Reshaping a helical minibinder against a small secreted fungal protein

The binder covered a patch of strands and loops on its target, a small secreted protein from leotiomyceta. On this surface, exposed aromatic rings lay beside acidic side chains and small polar groups.

The target sequence, which may be one domain of the protein: MKFSVRAVAFCAALLQPVAANFDVYMVDVYDAIFKSHTRGWQIFEAQPGSCIDVQNAPVFWDSGDVSYKNGVRCKGSGCGYTPPADNIDQLEMNFSFLNGPVYHWTLYKDRGRTMVGLDGNTYGNCIVFPDGDYDCNSIFGGKEQHHGYRKFRCLTQFTADQINHGK

The starting minibinder, 63 residues long: VIEELVRRMPPIDQLEFRALQRRLDFLQHFSDQTRKKGGNTEKIEKEMRKLMMIMMMMLMMVA

In silico complex, binder last:
Amino acid sequence: MKFSVRAVAFCAALLQPVAANFDVYMVDVYDAIFKSHTRGWQIFEAQPGSCIDVQNAPVFWDSGDVSYKNGVRCKGSGCGYTPPADNIDQLEMNFSFLNGPVYHWTLYKDRGRTMVGLDGNTYGNCIVFPDGDYDCNSIFGGKEQHHGYRKFRCLTQFTADQINHGK
Amino acid sequence: VIEELVRRMPPIDQLEFRALQRRLDFLQHFSDQTRKKGGNTEKIEKEMRKLMMIMMMMLMMVA
């Protein structure tokens, strides 16, 4: 079977593929040395099972422009730790890797939060998926605390492992 | 070259090196944000230098 987006979709329909999901977390990164809070984002397959998993996962920083750098741009009154994720109007995610894949998707609330790529194609959809927050009070020997707030589950062929490791 | 040296480390040390990289990434981001706001980055940069020295020593042990 040669490469084809249509061929992949056809095979998926016939074989009942297991959907690969990832969860989108907004993360409050607290630094105990500088006593400061920095907003970032993490991607997991599901709620993290341990603080070791949280420590080992990359953080994608909150940014106003992700056209040329990794990060997440959030728009709407829901862009905060405690507001409902349903109030997030737009979420633009850029997960690119040197000499590797570029995963760039934008969620638009007014388009059902479909994952729209740079080519205009749809790669899945995300649903508001609260609960499953995490609290890690000692990361890097107590130098950081990470508090994660789950915002979305994205139903797509792409996995957390691909996003976190550039696969 | 750095990735080749990290692969020579015992698995426990590879994990520690990656954790230091993750913390250094945060400190770089924090330094950039502080600089944009006109703040003083000297304490952040001092902490970054401590991490870089530890990472350099780990690389030298396998070079």
């Amino acid at each position: 079977m040669k490469f084809s987006v249509r061929a992949v979709a056809f095979c998926a329909a016939l074989l009942q593929p297991v959907a690969a999901n990832f969860d989108v977390y907004m993360v409050d990164v607290y630094d105990a040395i500088f006593k400061s809070h920095t907003r970032g984002w993490q991607i997991f397959e599901a709620q993290p099972g341990s603080c070791i998993d949280v420590q080992n996962a990359p953080v994608f920083w909150d940014s106003g422009d992700v056209s040329y750098k990794n990060g997440v741009r959030c728009k709407g009154s829901g862009c905060g730790y405690t507001p409902p994720a349903d109030n997030i109007d737009q979420l633009e995610m850029n997960f690119s890797f040197l000499n590797g894949p570029v995963y760039h998707w934008t969620l638009y609330k007014d388009r059902g939060r479909t994952m729209v790529g740079l080519d205009g194609n749809t790669y899945g959809n995300c649903i508001v998926f609260p609960d499953g927050d995490y609290d890690c009070n000692s990361i890097f020997g107590g130098k950081e605390q990470h508090h994660g707030y789950r915002k979305f589950r994205c139903l797509t062929q792409f996995t957390a492992d691909q996003i976190n490791h550039g696969k | 070259v750095i990735e080749e040296l990290v692969r020579r480390m015992p698995p426990i040390d590879q994990l520690e090196f990656r954790a230091l990289q993750r913390r250094l990434d945060f400190l770089q981001h924090f330094s950039d944000q502080t600089r944009k706001k006109g703040g003083n980055t000297e304490k952040i940069e001092k902490e970054m230098r401590k991490l870089m020295m530890i990472m350099m020593m780990m690389l030298m042990m396998v070079a």

All structures and binding effects here were predicted by a model, so experiments might show something different.

At the start, the binder's second helix made most of the contacts. Its Arg22 formed a salt bridge with target Glu144, and its Arg23 paired with both Asp31 and Glu144. Binder Ala19 rested against target Phe140, binder Phe26 and His29 against target Trp61, and binder Phe30 against target Phe34. Each variant was made from the best design so far, called the reference, and compared with it. Every change was in the binder.

With A19G, the modelled interface improved. Losing the methyl group removed this position's contact with target Phe140, but Gly19 made a backbone hydrogen bond to target Asn56, and Glu47 in the binder's third helix settled against target Phe34. Glycine usually costs a helix some stability, yet here it may have allowed a closer approach. This variant became the reference.

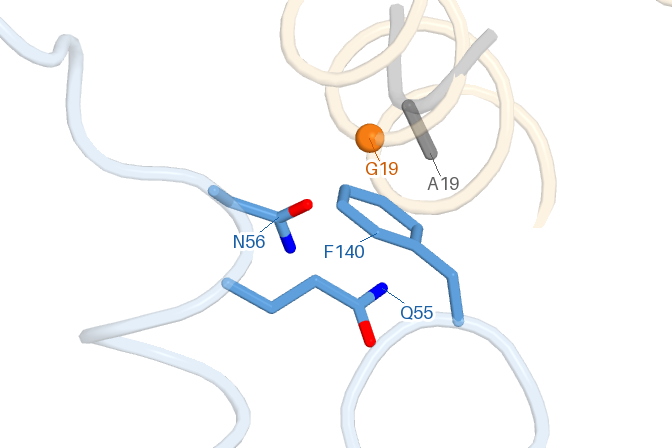
The A19G change beside target Gln55, Asn56 and Phe140, with the old side chain in gray, the new one in orange and target residues in blue. Only one of the repeated predictions is pictured each time, with dashes for its possible hydrogen bonds; the text goes by what most predictions agree on, which may be fewer bonds.

G19V made predicted binding weaker. Valine restored the contact with target Phe140 but gave up the hydrogen bond to Asn56, and binder Arg22 lost touch with target Val59. Both alanine and valine had now fared worse than glycine, suggesting that backbone access mattered more here than nonpolar contact. Gly19 stayed.

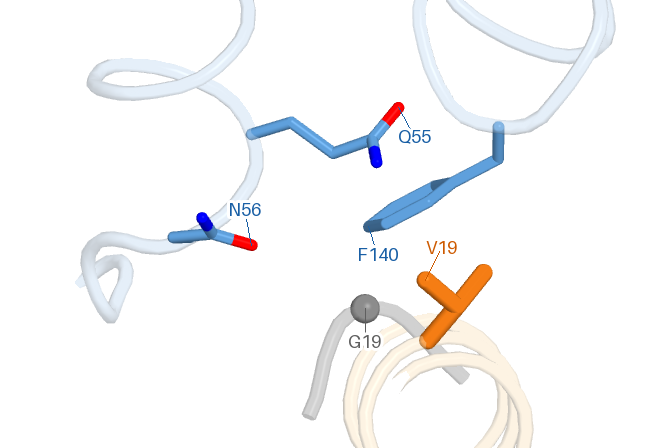
The G19V change with target Gln55, Asn56 and Phe140.

The variant combining R23Q and E47I was far inferior by the score. In the reference, binder Arg23 paired with target Asp31 and Glu144, while binder Glu47 lay against target Phe34. The variant could not be placed reliably on the target, so its contacts were unknown. Removing a positive charge between two acids was a plausible cause, though the two changes could not be separated.

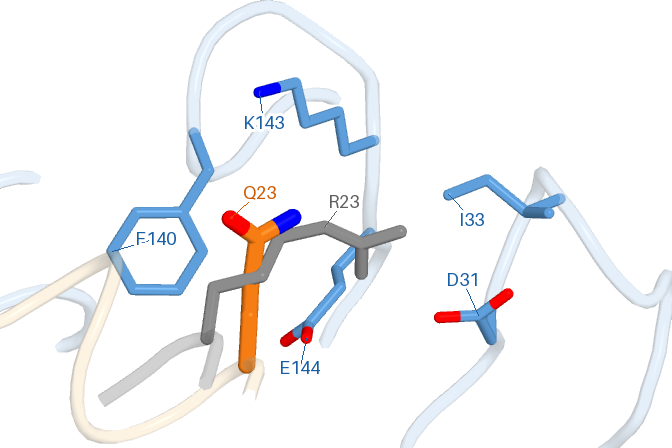
The R23Q change among target Asp31, Phe140, Lys143 and Glu144.

After H29R, the modelled interface deteriorated sharply. Binder His29 had leaned on target Trp61, and with arginine no dependable binding arrangement emerged. Arginine can stack on tryptophan too, but a compact ring may have fitted this spot better than a long, flexible, charged chain. His29 was retained.

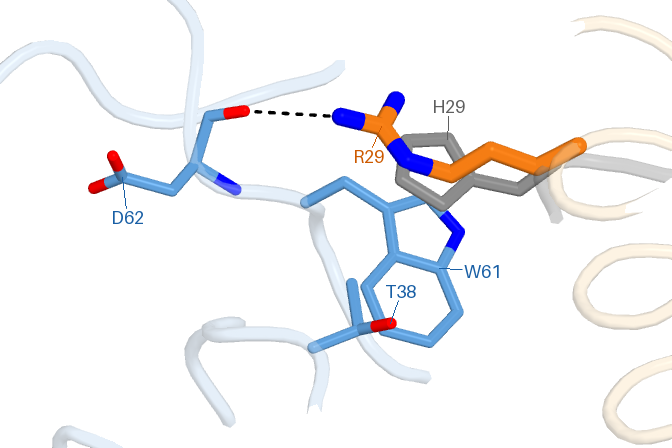
The H29R change near target Thr38, Trp61 and Asp62.

Together, R22N and Q33K made predicted binding stronger. Binder Arg22 had touched target Ala57, Val59 and Phe140 and paired with Glu144. Asn22 instead hydrogen-bonded to the backbone of target Gln55, Asn56 and Ala57, a role that suits a short amide. Binder Lys33 just grazed target Thr38, whereas Gln33 had made no lasting contact. Neither change could be credited alone, and both entered the reference.

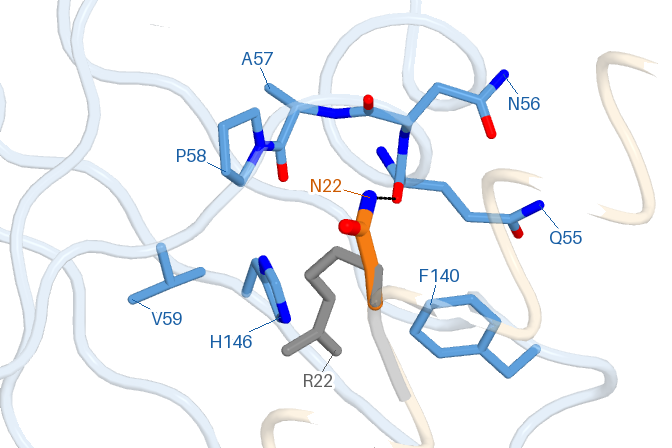
The R22N change with target Gln55, Asn56, Ala57, Val59 and Phe140.

N22L paired with H29W proved far inferior by the score, and the binder's position became uncertain. Leucine had no polar group to replace the bonds from binder Asn22 to the target backbone, and tryptophan needed more room than histidine beside target Trp61. Either could have been responsible, and neither was kept.

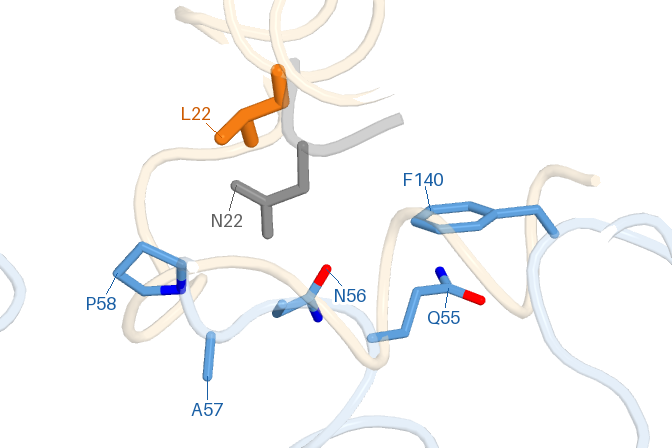
The N22L change, with the variant laid onto the earlier design's pose, near target Gln55, Asn56 and Ala57.

With N22Q alone, predicted binding was much weaker. Glutamine still touched target Asn56 and Ala57, but the hydrogen bonds to the target backbone were gone. It carries the same amide as asparagine on a chain one methylene longer, which probably put that group out of register with its partners. Even a conservative change can be costly when hydrogen bonds depend on exact geometry.

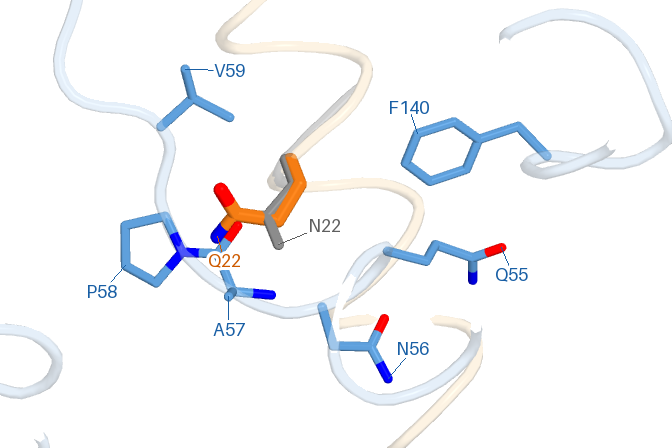
The N22Q change beside target Gln55, Asn56, Ala57 and Pro58.

When F26N and F30L were introduced together, the modelled interface improved. Binder Phe26 had covered target Val29, Asp31 and Trp61, whereas Asn26 kept the Trp61 contact and hydrogen-bonded to Glu144. At binder position 30, leucine stayed on target Phe34 and touched Asp31 in place of Ser36.

The neighbours adjusted as well. Binder Asn22 reached target Phe140, binder Leu27 met target Phe34, and binder Lys33 bonded to the backbone of target His37, although binder Asp25 lost its hydrogen bond to target Trp61. Replacing two bulky rings may have let the helix seat better along its length. Both changes were carried forward.

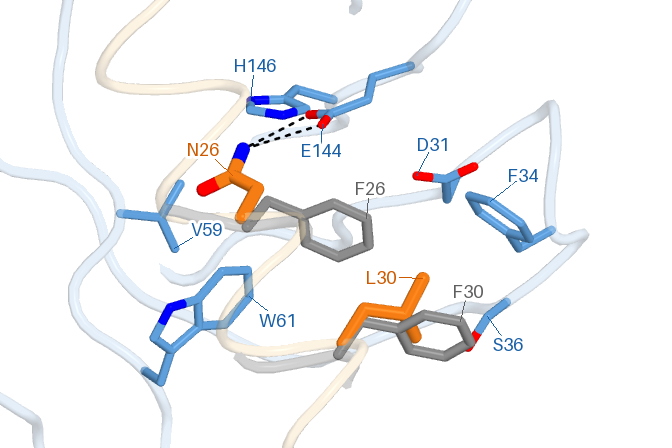
The F26N and F30L changes with target Asp31, Phe34, Trp61 and Glu144.

L15V with E47F gave weaker predicted binding. Binder position 15 only brushed target Asn56 with either side chain. Binder Phe47 lay against target Ile33 and Phe34, but could not keep the salt bridge that Glu47 had made with target Lys143. The added nonpolar contact may not have repaid that loss, though valine's poorer fit to helices could also have contributed.

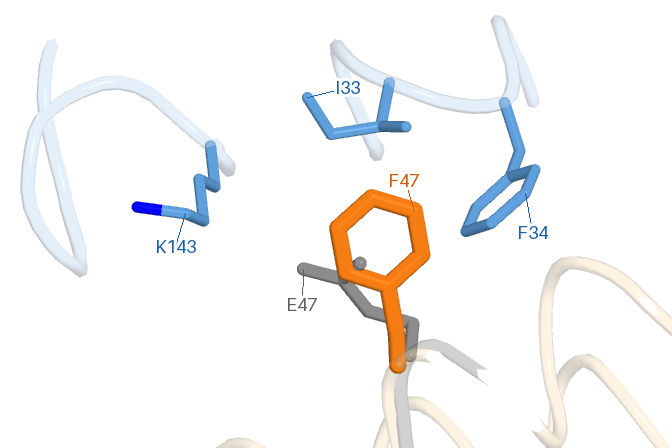
The E47F change near target Ile33, Phe34 and Lys143.

Under L15N and R23V, the modelled interface deteriorated greatly, leaving no trustworthy placement. Binder Leu15 had been at the fringe of the site, whereas Arg23 had engaged target Asp31, Glu144 and Phe140. That made the loss of arginine the likelier cause, although this pair did not isolate it.

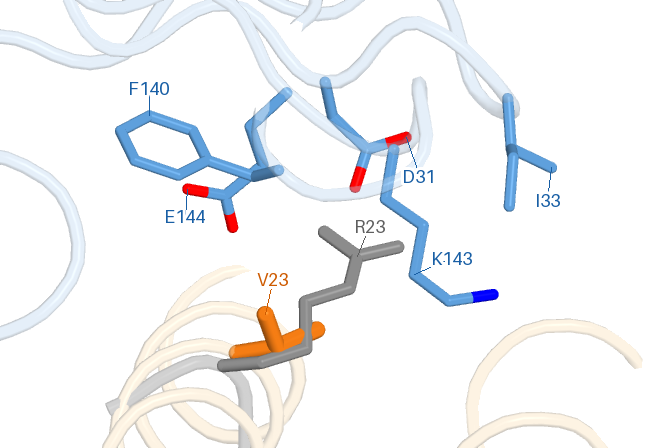
The R23V change among target Asp31, Phe140 and Glu144.

N26R together with L30F made predicted binding much weaker. Binder Arg26 stayed against target Trp61, replaced asparagine's hydrogen bond to target Glu144 with a salt bridge, and bonded to the backbone of target Ala57. Binder Phe30 still lay on target Phe34 but touched Ser36 instead of Asp31. Elsewhere, binder Asp25 regained its hydrogen bond to target Trp61, while binder Asn22 lost contact with target Phe140. These contacts did not explain so large a decline, though the extra bulk at either position may have kept the helix from seating well. The reference kept Asn26 and Leu30.

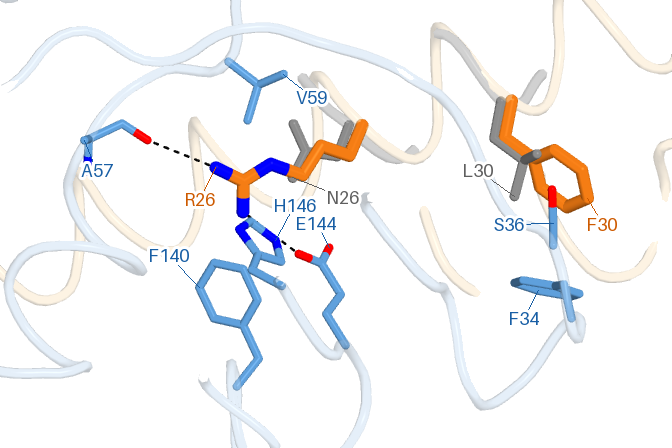
The N26R and L30F changes with target Phe34, Ser36, Ala57 and Glu144.

The single change R23E was far inferior by the score. Binder Arg23 had bridged target Asp31 and Glu144, and with glutamate the model found no convincing complex. Placing a third carboxylate beside those two would be expected to turn attraction into repulsion, so Arg23 remained.

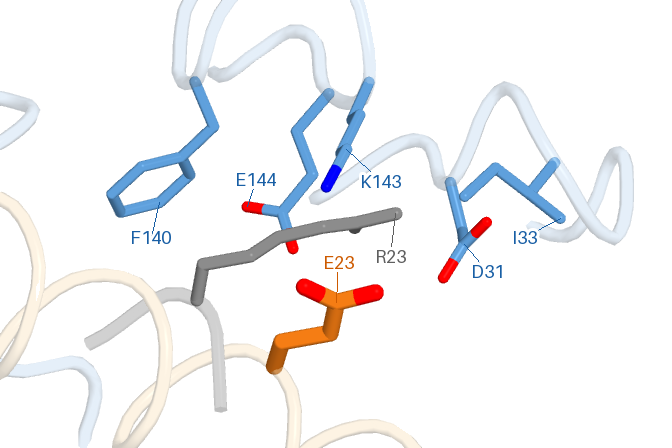
The R23E change with target Asp31, Lys143 and Glu144.

Combining R23V with K33Q left predicted binding much weaker. Binder Val23 still touched target Phe140, but the salt bridges had disappeared. Binder Gln33 made no persistent contact, where lysine had hydrogen-bonded to target Thr38 and the backbone of His37. Polar links were thus lost at two separate points on the helix, and the remaining nonpolar contact apparently could not compensate.

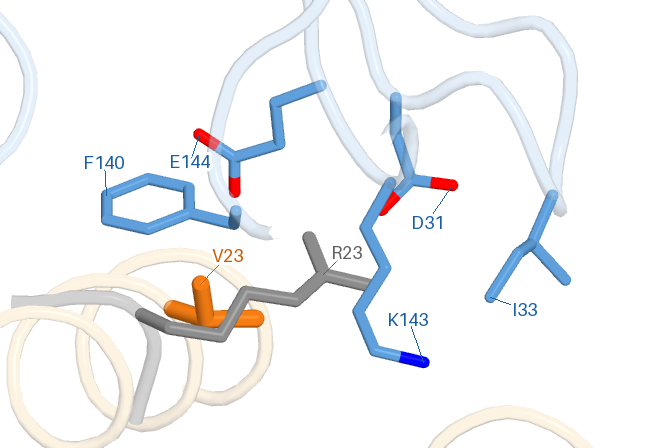
The R23V change beside target Asp31, Ile33, Phe140 and Glu144.

For N26D with L30M, the modelled interface deteriorated severely, and the binder could not be positioned with confidence. Binder Asn26 had donated a hydrogen bond to target Glu144, whereas a charged aspartate could not donate one and would tend to repel that acid. Methionine may also have disturbed the fit of binder position 30 against target Asp31 and Phe34. Both changes were discarded.

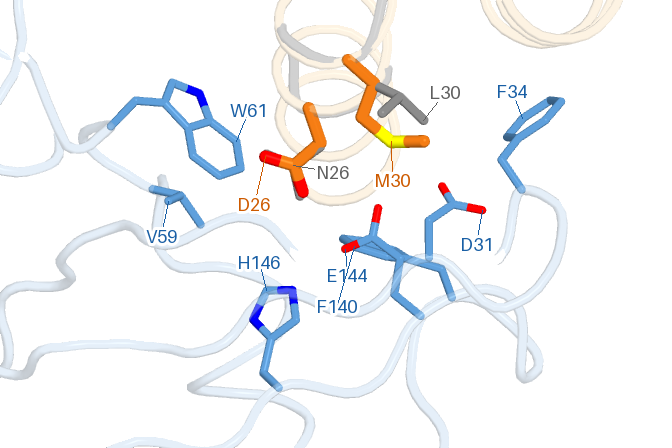
The N26D and L30M changes, with the variant laid onto the earlier design's pose, near target Asp31, Phe34, Trp61 and Glu144.

A variant carrying L30F and K33R was inferior by the score. Binder Phe30 kept the contact with target Phe34 but exchanged Asp31 for Ser36. Binder Arg33 still bonded to target Thr38 and lay against it, yet lost the bond to the His37 backbone. Each change preserved the general chemistry while adding bulk, so shape may have been the difficulty at either site.

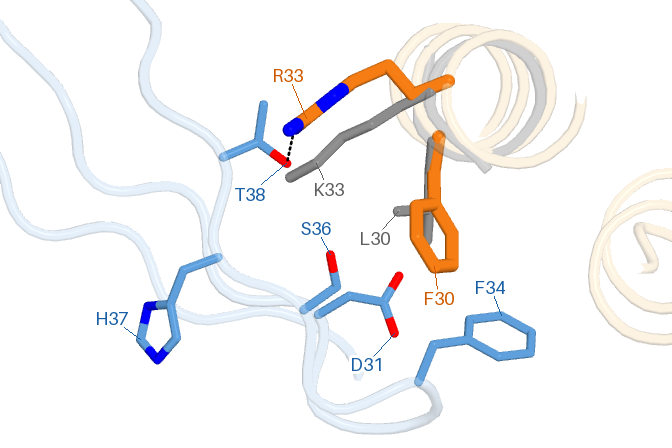
The K33R and L30F changes with target Phe34, Ser36, His37 and Thr38.

N22R left predicted binding essentially unchanged. Arginine spread across target Asn56, Pro58 and Phe140, while the bonds from binder Asn22 to the target backbone were lost, as was the bond from binder Gly19 to target Asn56. Its long side chain may have made up for those losses in a way glutamine had not. Asparagine was therefore not the only workable residue here, but it stayed in the reference.

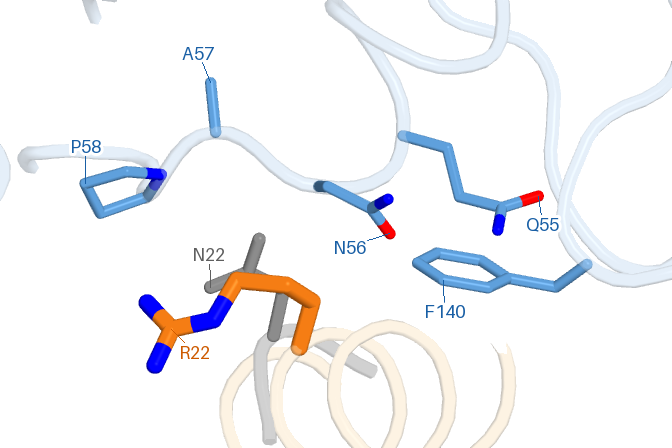
The N22R change near target Asn56, Pro58 and Phe140.

With L15Y and L30D, predicted binding became far weaker, and no reliable complex was obtained. Binder Leu15 had only skimmed target Asn56, while binder Leu30 had rested on target Asp31 and Phe34. An aspartate between an acid and an aromatic ring was probably unfavorable, though an effect of the larger tyrosine could not be excluded.

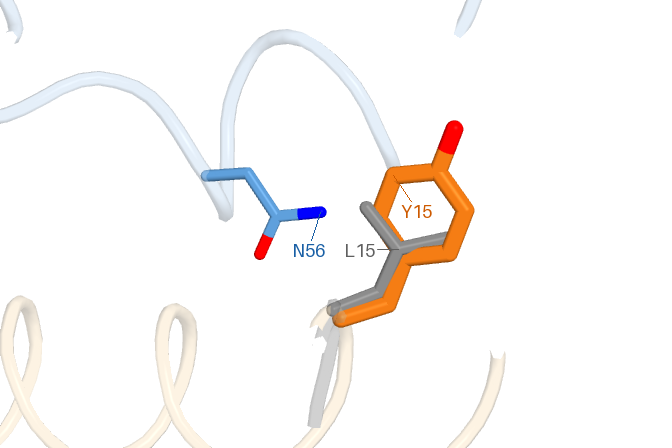
The L15Y change, with the variant laid onto the earlier design's pose, beside target Asn56.

The best design overall carried A19G, R22N, F26N, F30L and Q33K. It was far superior to the start by the score, and its interface was predicted with confidence.

Its sequence: VIEELVRRMPPIDQLEFRGLQNRLDNLQHLSDKTRKKGGNTEKIEKEMRKLMMIMMMMLMMVA

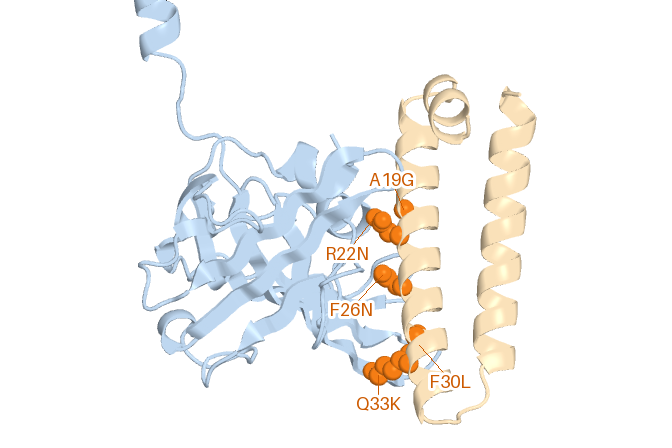
The whole final complex, with the target in pale blue, the binder in pale orange and the side chains that differ from the start as orange spheres.

The predictions favored a binder whose second helix carried the interface, with Arg23 facing target Asp31 and Glu144 and His29 against target Trp61. They preferred glycine at binder position 19, close to target Asn56. At position 22, asparagine bonded to the target backbone and arginine lying across the surface served about equally. On evidence from paired changes, they also favored a small neutral hydrogen-bond donor at 26 for target Glu144, leucine at 30 for target Phe34, and lysine at 33 for target His37 and Thr38. Binder Leu27, Lys43, Ile44 and Glu47 completed the cover over target Phe34, with Glu47 also pairing with target Lys143.

The predictions argued against replacing binder Arg23 or His29, adding bulk at 19, or using glutamine at 22. Variants with an acid at 23, 26 or 30, all near the target's own acids, fared especially poorly, and no variant that introduced a large aromatic ring improved on its reference.